# Reshaping an antibody interface against a DUF4404 protein

A lone lysine stood out among the acidic and amide side chains of a largely helical site on the target, a DUF4404 domain-containing protein from Oceanospirillaceae. The starting binder, an antibody Fv, met it with a salt bridge from a heavy-chain glutamate. All structures and binding outcomes here came from computer predictions rather than measurements.

Target sequence: MPETAIKEQLQALHQALGEHPELDNETKQLMQQVAQDIENMEQGDASDIAAGLKEQVIHFDNDHPTLAAVVRQIIDTLGRIGV

Starting Fv: VH: EVQLVESGGGLVQPGGSLRLSCAASGFKISRDYMNWVRQAPGKGLEWVGEIGMFGNDDTTHYAESVKGRFTISRDDSKNSLYLQMNSLKTEDTAVYYCAREEGDLYRRSKGQDYEVPWGQGTTVTVSS VL: DIVMTQTPLSLSVTPGQPASISCKSSQSLIGRSKKDSVNWVLQKPGQSPQRLIYEATNRDSGVPDRFSGSGSGTDFTLKISRVEAEDVGVYYCMQLYRFQTFGQGTKLEIK

Numbering runs sequentially along each chain. Each mutant was built on the running best, initially the starting Fv, and compared with it. Swaps came in groups, so each outcome belonged to the whole group.

## Mutant 1

Heavy-chain p.Asp32Pro, p.Tyr33Lys and p.Tyr106Asn were predicted to be strongly deleterious. In CDR-H1, Asp32 had made a backbone hydrogen bond to target Gln32 and Tyr33 had rested against target Lys28 and Gln32, while Tyr106 in CDR-H3 had covered target Gln33. No reliable pose emerged, but proline may have distorted the loop, and the new lysine may have repelled target Lys28.

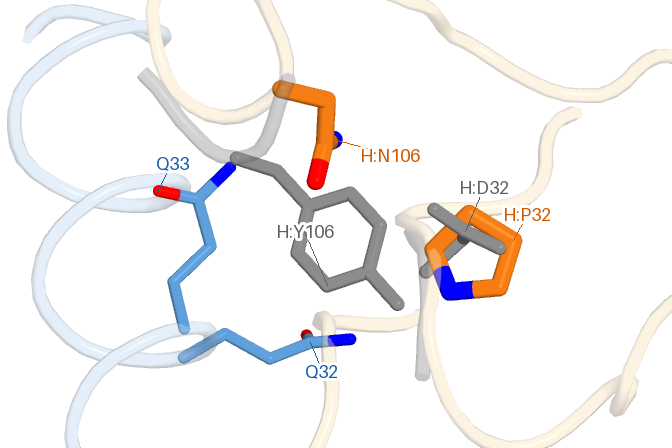
Heavy-chain p.Tyr106Asn and p.Asp32Pro are overlaid on the earlier pose, with old side chains gray, new ones orange and target Gln32 and Gln33 blue. Throughout, dashed lines are the polar contacts of just the one model drawn; the description keeps to bonds found in a majority of the models.

## Mutant 2

With heavy-chain p.Tyr33Phe and light-chain p.Tyr97Asp and p.Phe99Asp, predicted affinity fell sharply. Heavy-chain position 33 lost only a hydroxyl. Both CDR-L3 aromatics had held target Asn25 through backbone hydrogen bonds, and Tyr97 had also leaned on target Asp24. The new pose was uncertain, though added carboxylates plausibly suited this acidic stretch poorly.

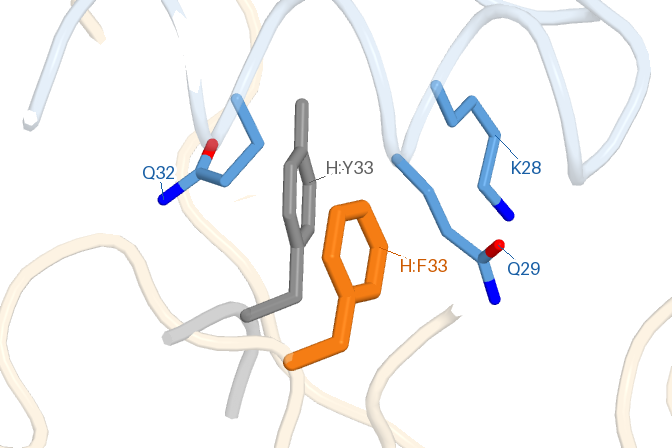
Heavy-chain p.Tyr33Phe is shown with target Lys28, Gln29 and Gln32.

## Mutant 3

Heavy-chain p.Met53Phe and p.Asp57Asn, with light-chain p.Arg32Gly, underperformed in silico. The original heavy-chain residues had hydrogen-bonded to target Gln32 and His14, respectively, and light-chain Arg32 had lain against target His59 and Phe60. Glycine could not supply that packing and may have loosened CDR-L1, but the complex was too uncertain to tell.

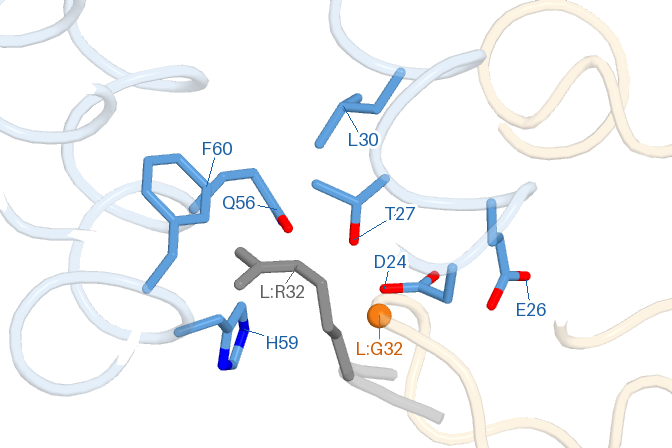
Light-chain p.Arg32Gly appears with target Glu26, His59 and Phe60.

## Mutant 4

After heavy-chain p.Phe54Val and light-chain p.Gly31His and p.Phe99Tyr, predicted binding was reduced. Phe54 in CDR-H2 had covered a largely hydrophobic target patch including Leu13, Leu17, Met31 and Ala35, which valine was perhaps too short to fill. The light-chain swaps added bulk near target Glu26 and Asn25. No dependable pose was available to separate these effects.

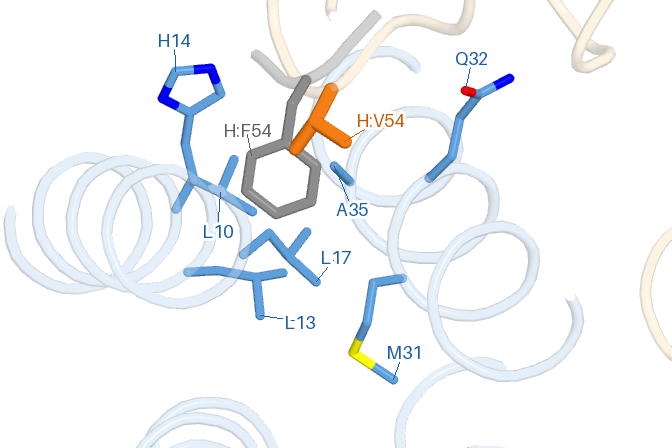
Heavy-chain p.Phe54Val is drawn with target Leu13, Leu17, Met31 and Ala35.

## Mutant 5

Light-chain p.Arg32Asp, p.Tyr97Phe and p.Phe99Met were predicted to be deleterious. Arg32 had made a backbone hydrogen bond to target Glu26, and the aromatics had engaged target Asp24 and Asn25. The mutant could not be placed with confidence, although reversing a positive charge beside acidic target residues could have caused repulsion.

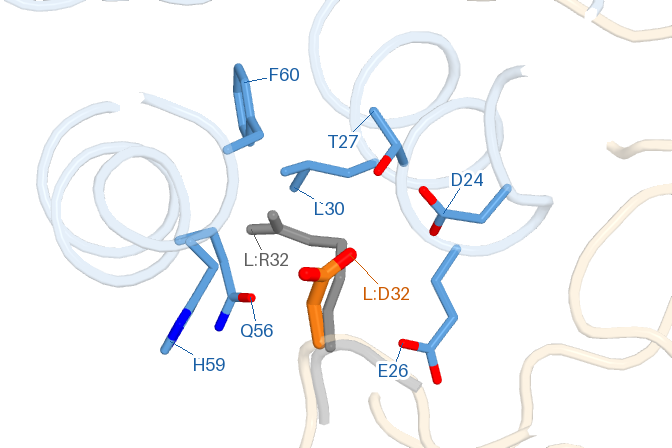
Light-chain p.Arg32Asp is superimposed on the earlier pose beside target Asp24, Glu26, His59 and Phe60.

## Mutant 6

Heavy-chain p.Tyr33Gln, p.Asp57Asn and p.Lys110Asn left predicted binding essentially unchanged. Gln33 only grazed the surface that tyrosine had covered, Asn57 stayed against target His14 without the hydrogen bond, and Asn110 gave up a salt bridge to target Asp37. Those interactions seemed dispensable here, perhaps because exposed polar groups are nearly as well satisfied by water.

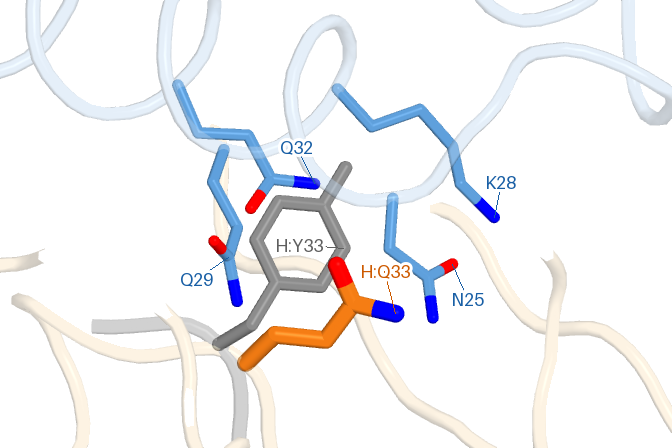
Heavy-chain p.Tyr33Gln is shown with target Asn25, Lys28, Gln29 and Gln32.

## Mutant 7

With heavy-chain p.Phe54Ser and p.Glu101Asn and light-chain p.Gly31Tyr, predicted affinity fell. Heavy-chain Glu101 had hydrogen-bonded to target Gln29, while light-chain Gly31 had scarcely reached target Glu26. The new contacts could not be trusted, but a small polar serine was probably a poor substitute for phenylalanine on the hydrophobic patch.

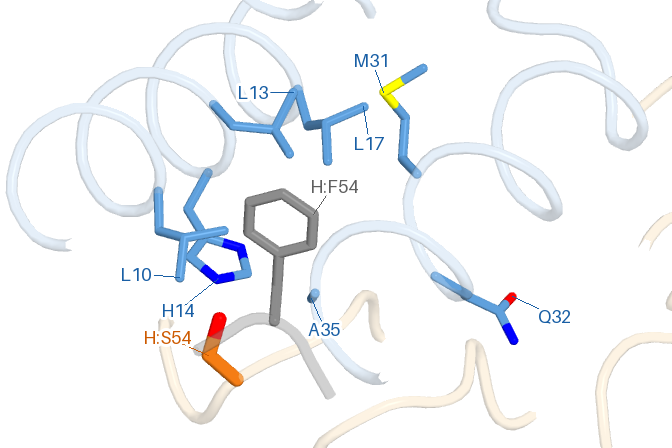
Heavy-chain p.Phe54Ser appears with target Leu13, Leu17, Met31 and Ala35.

## Mutant 8

Heavy-chain p.Asp32Asn, p.Tyr33His and p.Leu105Gln were predicted to be neutral. Asn32 lost the backbone hydrogen bond to target Gln32, but His33 bonded to that residue and packed against target Lys28 and Gln29. Gln105 shed only marginal contacts, and neighboring Asp104 settled against target Glu26. Gains and losses may have balanced, and the starting Fv remained the running best.

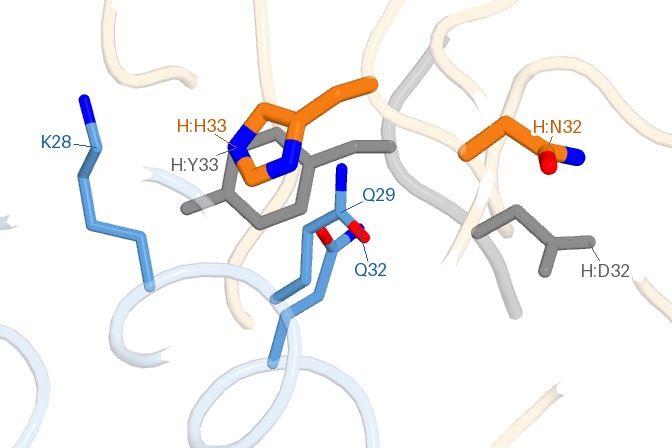
Heavy-chain p.Tyr33His and p.Asp32Asn are drawn with target Lys28, Gln29 and Gln32.

## Mutant 9

Heavy-chain p.Tyr33Gln, p.Gly52Ile and p.Asp57Tyr outperformed the running best in silico. In CDR-H2, Gly52 had hardly met the target, whereas Ile52 packed against target Lys28 and Gln32, whose side chains offer nonpolar surface below their polar tips. Tyr57 traded a hydrogen bond to target His14 for packing across target Gln11 and His14.

Gln33 made only faint contact, and heavy-chain Glu101 lost its hydrogen bond to target Gln29, so the added CDR-H2 packing was the likelier source of the gain. All three swaps were carried forward.

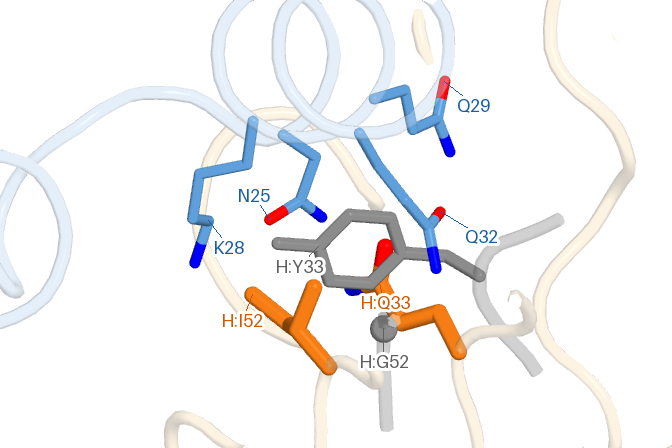
Heavy-chain p.Tyr33Gln and p.Gly52Ile are shown with target Asn25, Lys28, Gln29 and Gln32.

## Mutant 10

After heavy-chain p.Arg31Lys, p.Met53Lys and p.Phe54Ile, predicted binding was about the same. Lys31 lost the salt bridge that arginine made with target Glu39 in the running best, while Lys53 kept the backbone hydrogen bond to target Gln32. Ile54 still covered target Leu13, Leu17 and Met31, suggesting that the patch did not require an aromatic ring. These swaps were not retained.

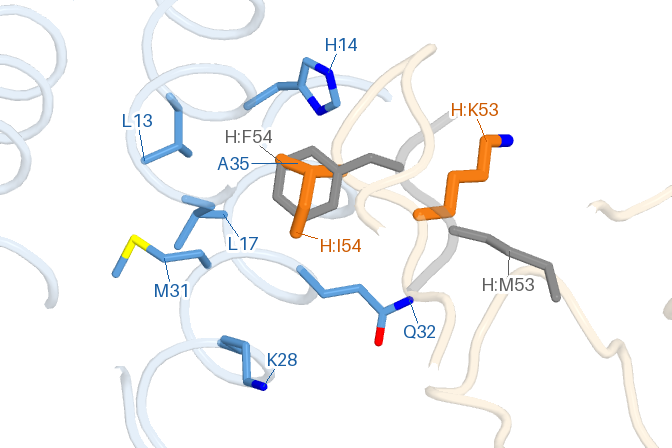
Heavy-chain p.Phe54Ile and p.Met53Lys appear with target Leu13, Leu17, Met31 and Gln32.

## Mutant 11

Heavy-chain p.Ile52Pro, p.Asp104Tyr and p.Leu105Phe underperformed in silico. Pro52 gave up isoleucine's packing against target Lys28 and Gln32, and heavy-chain Tyr57 slipped off target Gln11. In CDR-H3, position 104 shifted from target Gln33 to Asn25, Glu26 and Gln29, and position 105 from target Glu26 to Gln33. The new aromatic contacts apparently did not offset the CDR-H2 losses.

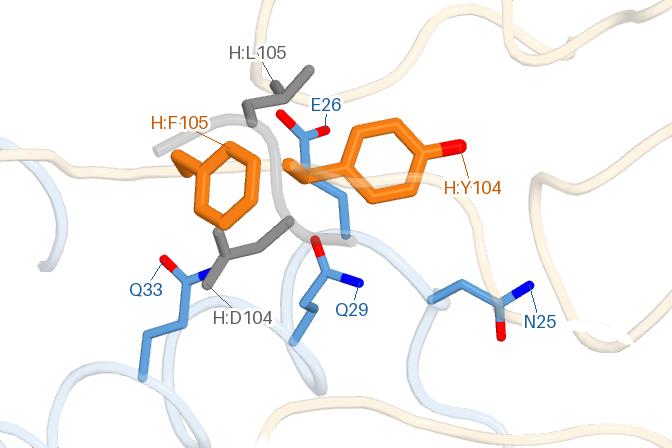
Heavy-chain p.Asp104Tyr and p.Leu105Phe are drawn with target Asn25, Glu26, Gln29 and Gln33.

## Mutant 12

Heavy-chain p.Arg31Gln with light-chain p.Arg32Gln and p.Arg98Tyr greatly reduced predicted binding. The glutamines lost salt bridges to target Glu39 and Asp24, respectively, while Tyr98 stayed against target Glu22 and Leu23 and gained a hydrogen bond. Most packing survived, so contacts alone did not explain so large a drop. Removing three positive charges may have weakened attraction to this acidic target.

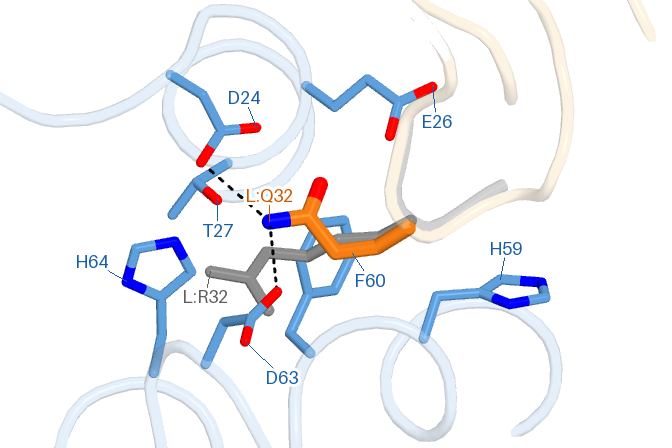
Light-chain p.Arg32Gln is shown with target Asp24, Glu26, His59 and Phe60, with the old binder overlaid on the new pose.

## Mutant 13

Heavy-chain p.Met53Gln and p.Tyr106Asp, with light-chain p.Gly31Tyr, were predicted to be neutral. Gln53 preserved the backbone hydrogen bond to target Gln32, which seemed to depend little on the side chain. Asp106 let go of target Gln33, while Tyr31 gained packing against target Glu26, possibly in compensation. The running best did not change.

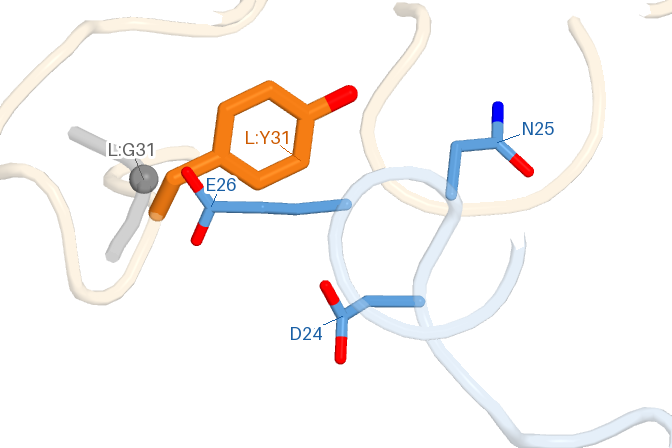
Light-chain p.Gly31Tyr appears with target Asp24, Asn25 and Glu26.

## Mutant 14

With heavy-chain p.Arg31Asn and p.Arg107Tyr and light-chain p.Arg98Leu, predicted affinity fell. Asn31 lacked the salt bridge to target Glu39, Tyr107 lost a hydrogen bond to target Gln33, and Leu98 reached target Glu22 but no longer Leu23. Three arginines had again been removed, consistent with a role for both charge and reach.

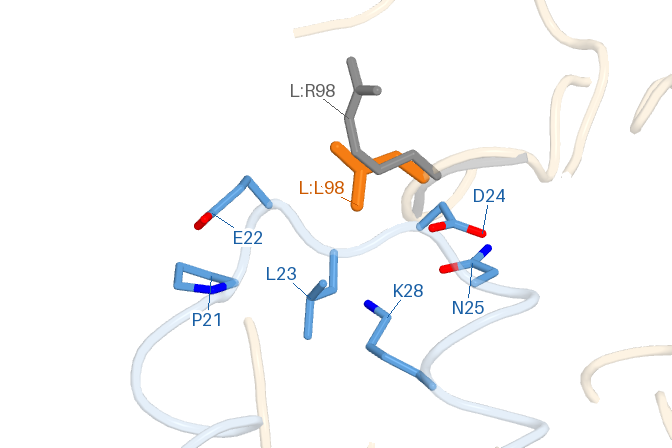
Light-chain p.Arg98Leu is drawn with target Pro21, Glu22, Leu23 and Asp24.

## Mutant 15

Heavy-chain p.Phe54Ile, p.Tyr57Trp and p.Thr59His were predicted to be beneficial. Where threonine had only brushed the target, heavy-chain His59 hydrogen-bonded to target His14 and packed against it and Leu17. Trp57 kept target Gln11 and His14 covered with a larger ring system. Ile54 held target Leu17, Met31 and Gln32, exchanging Leu13, His14 and Ala35 for Lys28.

Elsewhere, heavy-chain Gln33 gained hydrogen bonds to target Asn25 and Gln29. Because Ile54 had also appeared in a neutral mutant, the fuller enclosure of target His14 was a plausible explanation, though no swap was isolated. All three joined the running best.

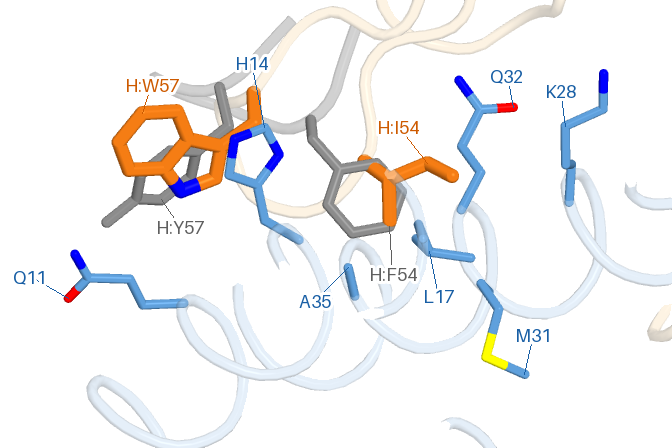
Heavy-chain p.Phe54Ile and p.Tyr57Trp are shown with target Gln11, His14, Leu17 and Met31.

## Mutant 16

Heavy-chain p.Gln33Ser and p.Glu102Tyr, with light-chain p.Arg98Leu, underperformed by a wide margin in silico. The shorter Ser33 lost the hydrogen bonds to target Asn25 and Gln29, while position 102 remained peripheral. Leu98 kept target Glu22 but released Leu23 and Asp24, and heavy-chain Glu101 lost its bond to target Asn25. Together, these losses probably loosened the hold on the target's acidic loop and adjoining helix.

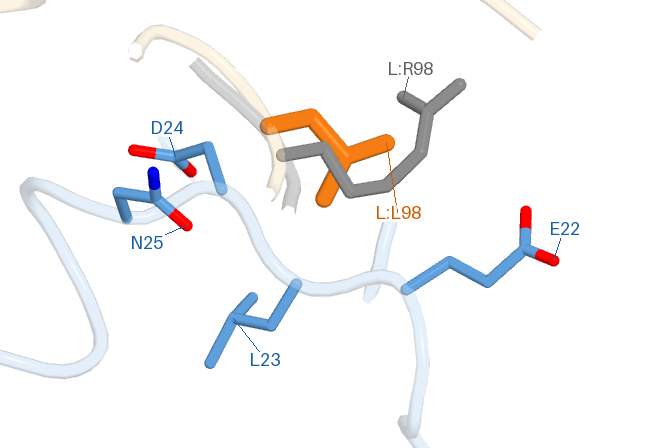
Light-chain p.Arg98Leu appears with target Glu22, Leu23, Asp24 and Asn25.

## Mutant 17

Heavy-chain p.Gly103Asn with light-chain p.Arg32Ser and p.Leu96Asp left predicted binding roughly unchanged. Ser32 still hydrogen-bonded to target Glu26 and touched target His59, though it lost target Leu30 and Gln56. Asp96 retained the backbone hydrogen bond to target Asn25, and Asn103 added packing against target Gln29, perhaps offsetting the losses. The swaps were not kept.

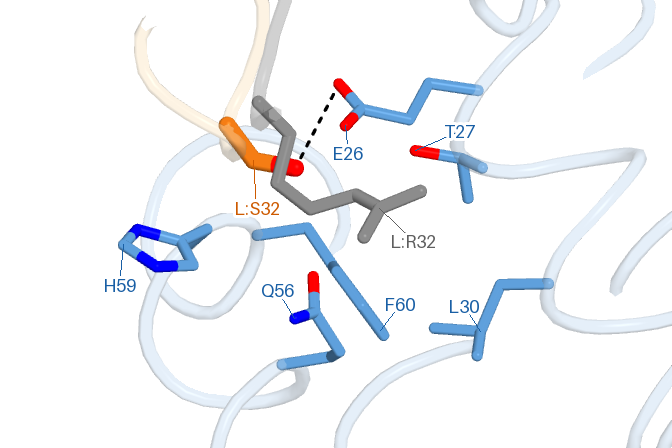
Light-chain p.Arg32Ser is drawn with target Glu26, Leu30, Gln56 and His59.

## The resulting design

Mutant 15 was the overall best, carrying heavy-chain p.Tyr33Gln, p.Gly52Ile, p.Phe54Ile, p.Asp57Trp and p.Thr59His relative to the start. Its predicted binding was greatly improved over the starting Fv, although confidence in the modelled interface was only moderate.

Final Fv: VH: EVQLVESGGGLVQPGGSLRLSCAASGFKISRDQMNWVRQAPGKGLEWVGEIIMIGNWDHTHYAESVKGRFTISRDDSKNSLYLQMNSLKTEDTAVYYCAREEGDLYRRSKGQDYEVPWGQGTTVTVSS VL: DIVMTQTPLSLSVTPGQPASISCKSSQSLIGRSKKDSVNWVLQKPGQSPQRLIYEATNRDSGVPDRFSGSGSGTDFTLKISRVEAEDVGVYYCMQLYRFQTFGQGTKLEIK

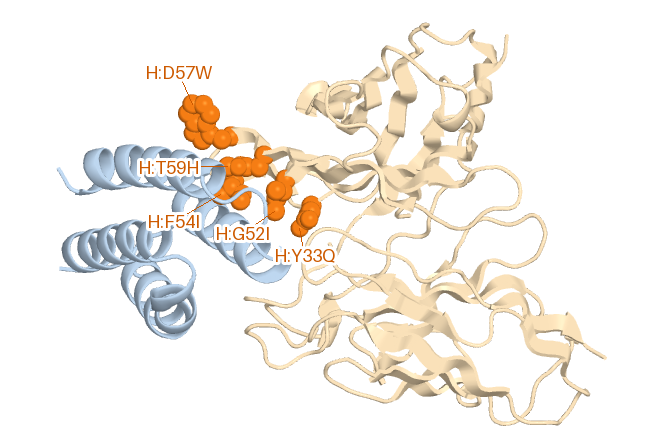
The whole final complex is shown with the target pale blue, the binder pale orange and side chains that differ from the start as orange spheres.

## What the predictions favored

The predictions favored a well-filled CDR-H2: isoleucine at heavy-chain 52 against target Lys28 and Gln32, a sizeable hydrophobic residue at heavy-chain 54 over target Leu17 and Met31, and rings at heavy-chain 57 and 59 around target His14. Nearby, heavy-chain Glu50, never varied, paired with target Lys28, and heavy-chain Gln33 offered a long polar side chain to target Asn25 and Gln29.

On the light chain, they favored keeping Tyr97, Arg98 and Phe99 along target Glu22 to Asn25, since every mutant altering one of them underperformed in silico. Light-chain 32 held target Glu26 through a backbone hydrogen bond and accepted serine as well as arginine in one combination.

Because swaps were always grouped, the cautions remained inferences. The predictions argued against small residues at heavy-chain 54, proline at heavy-chain 32 or 52, aspartate at light-chain 32, 97 or 99, and removing several arginines at once from a binder facing so acidic a surface.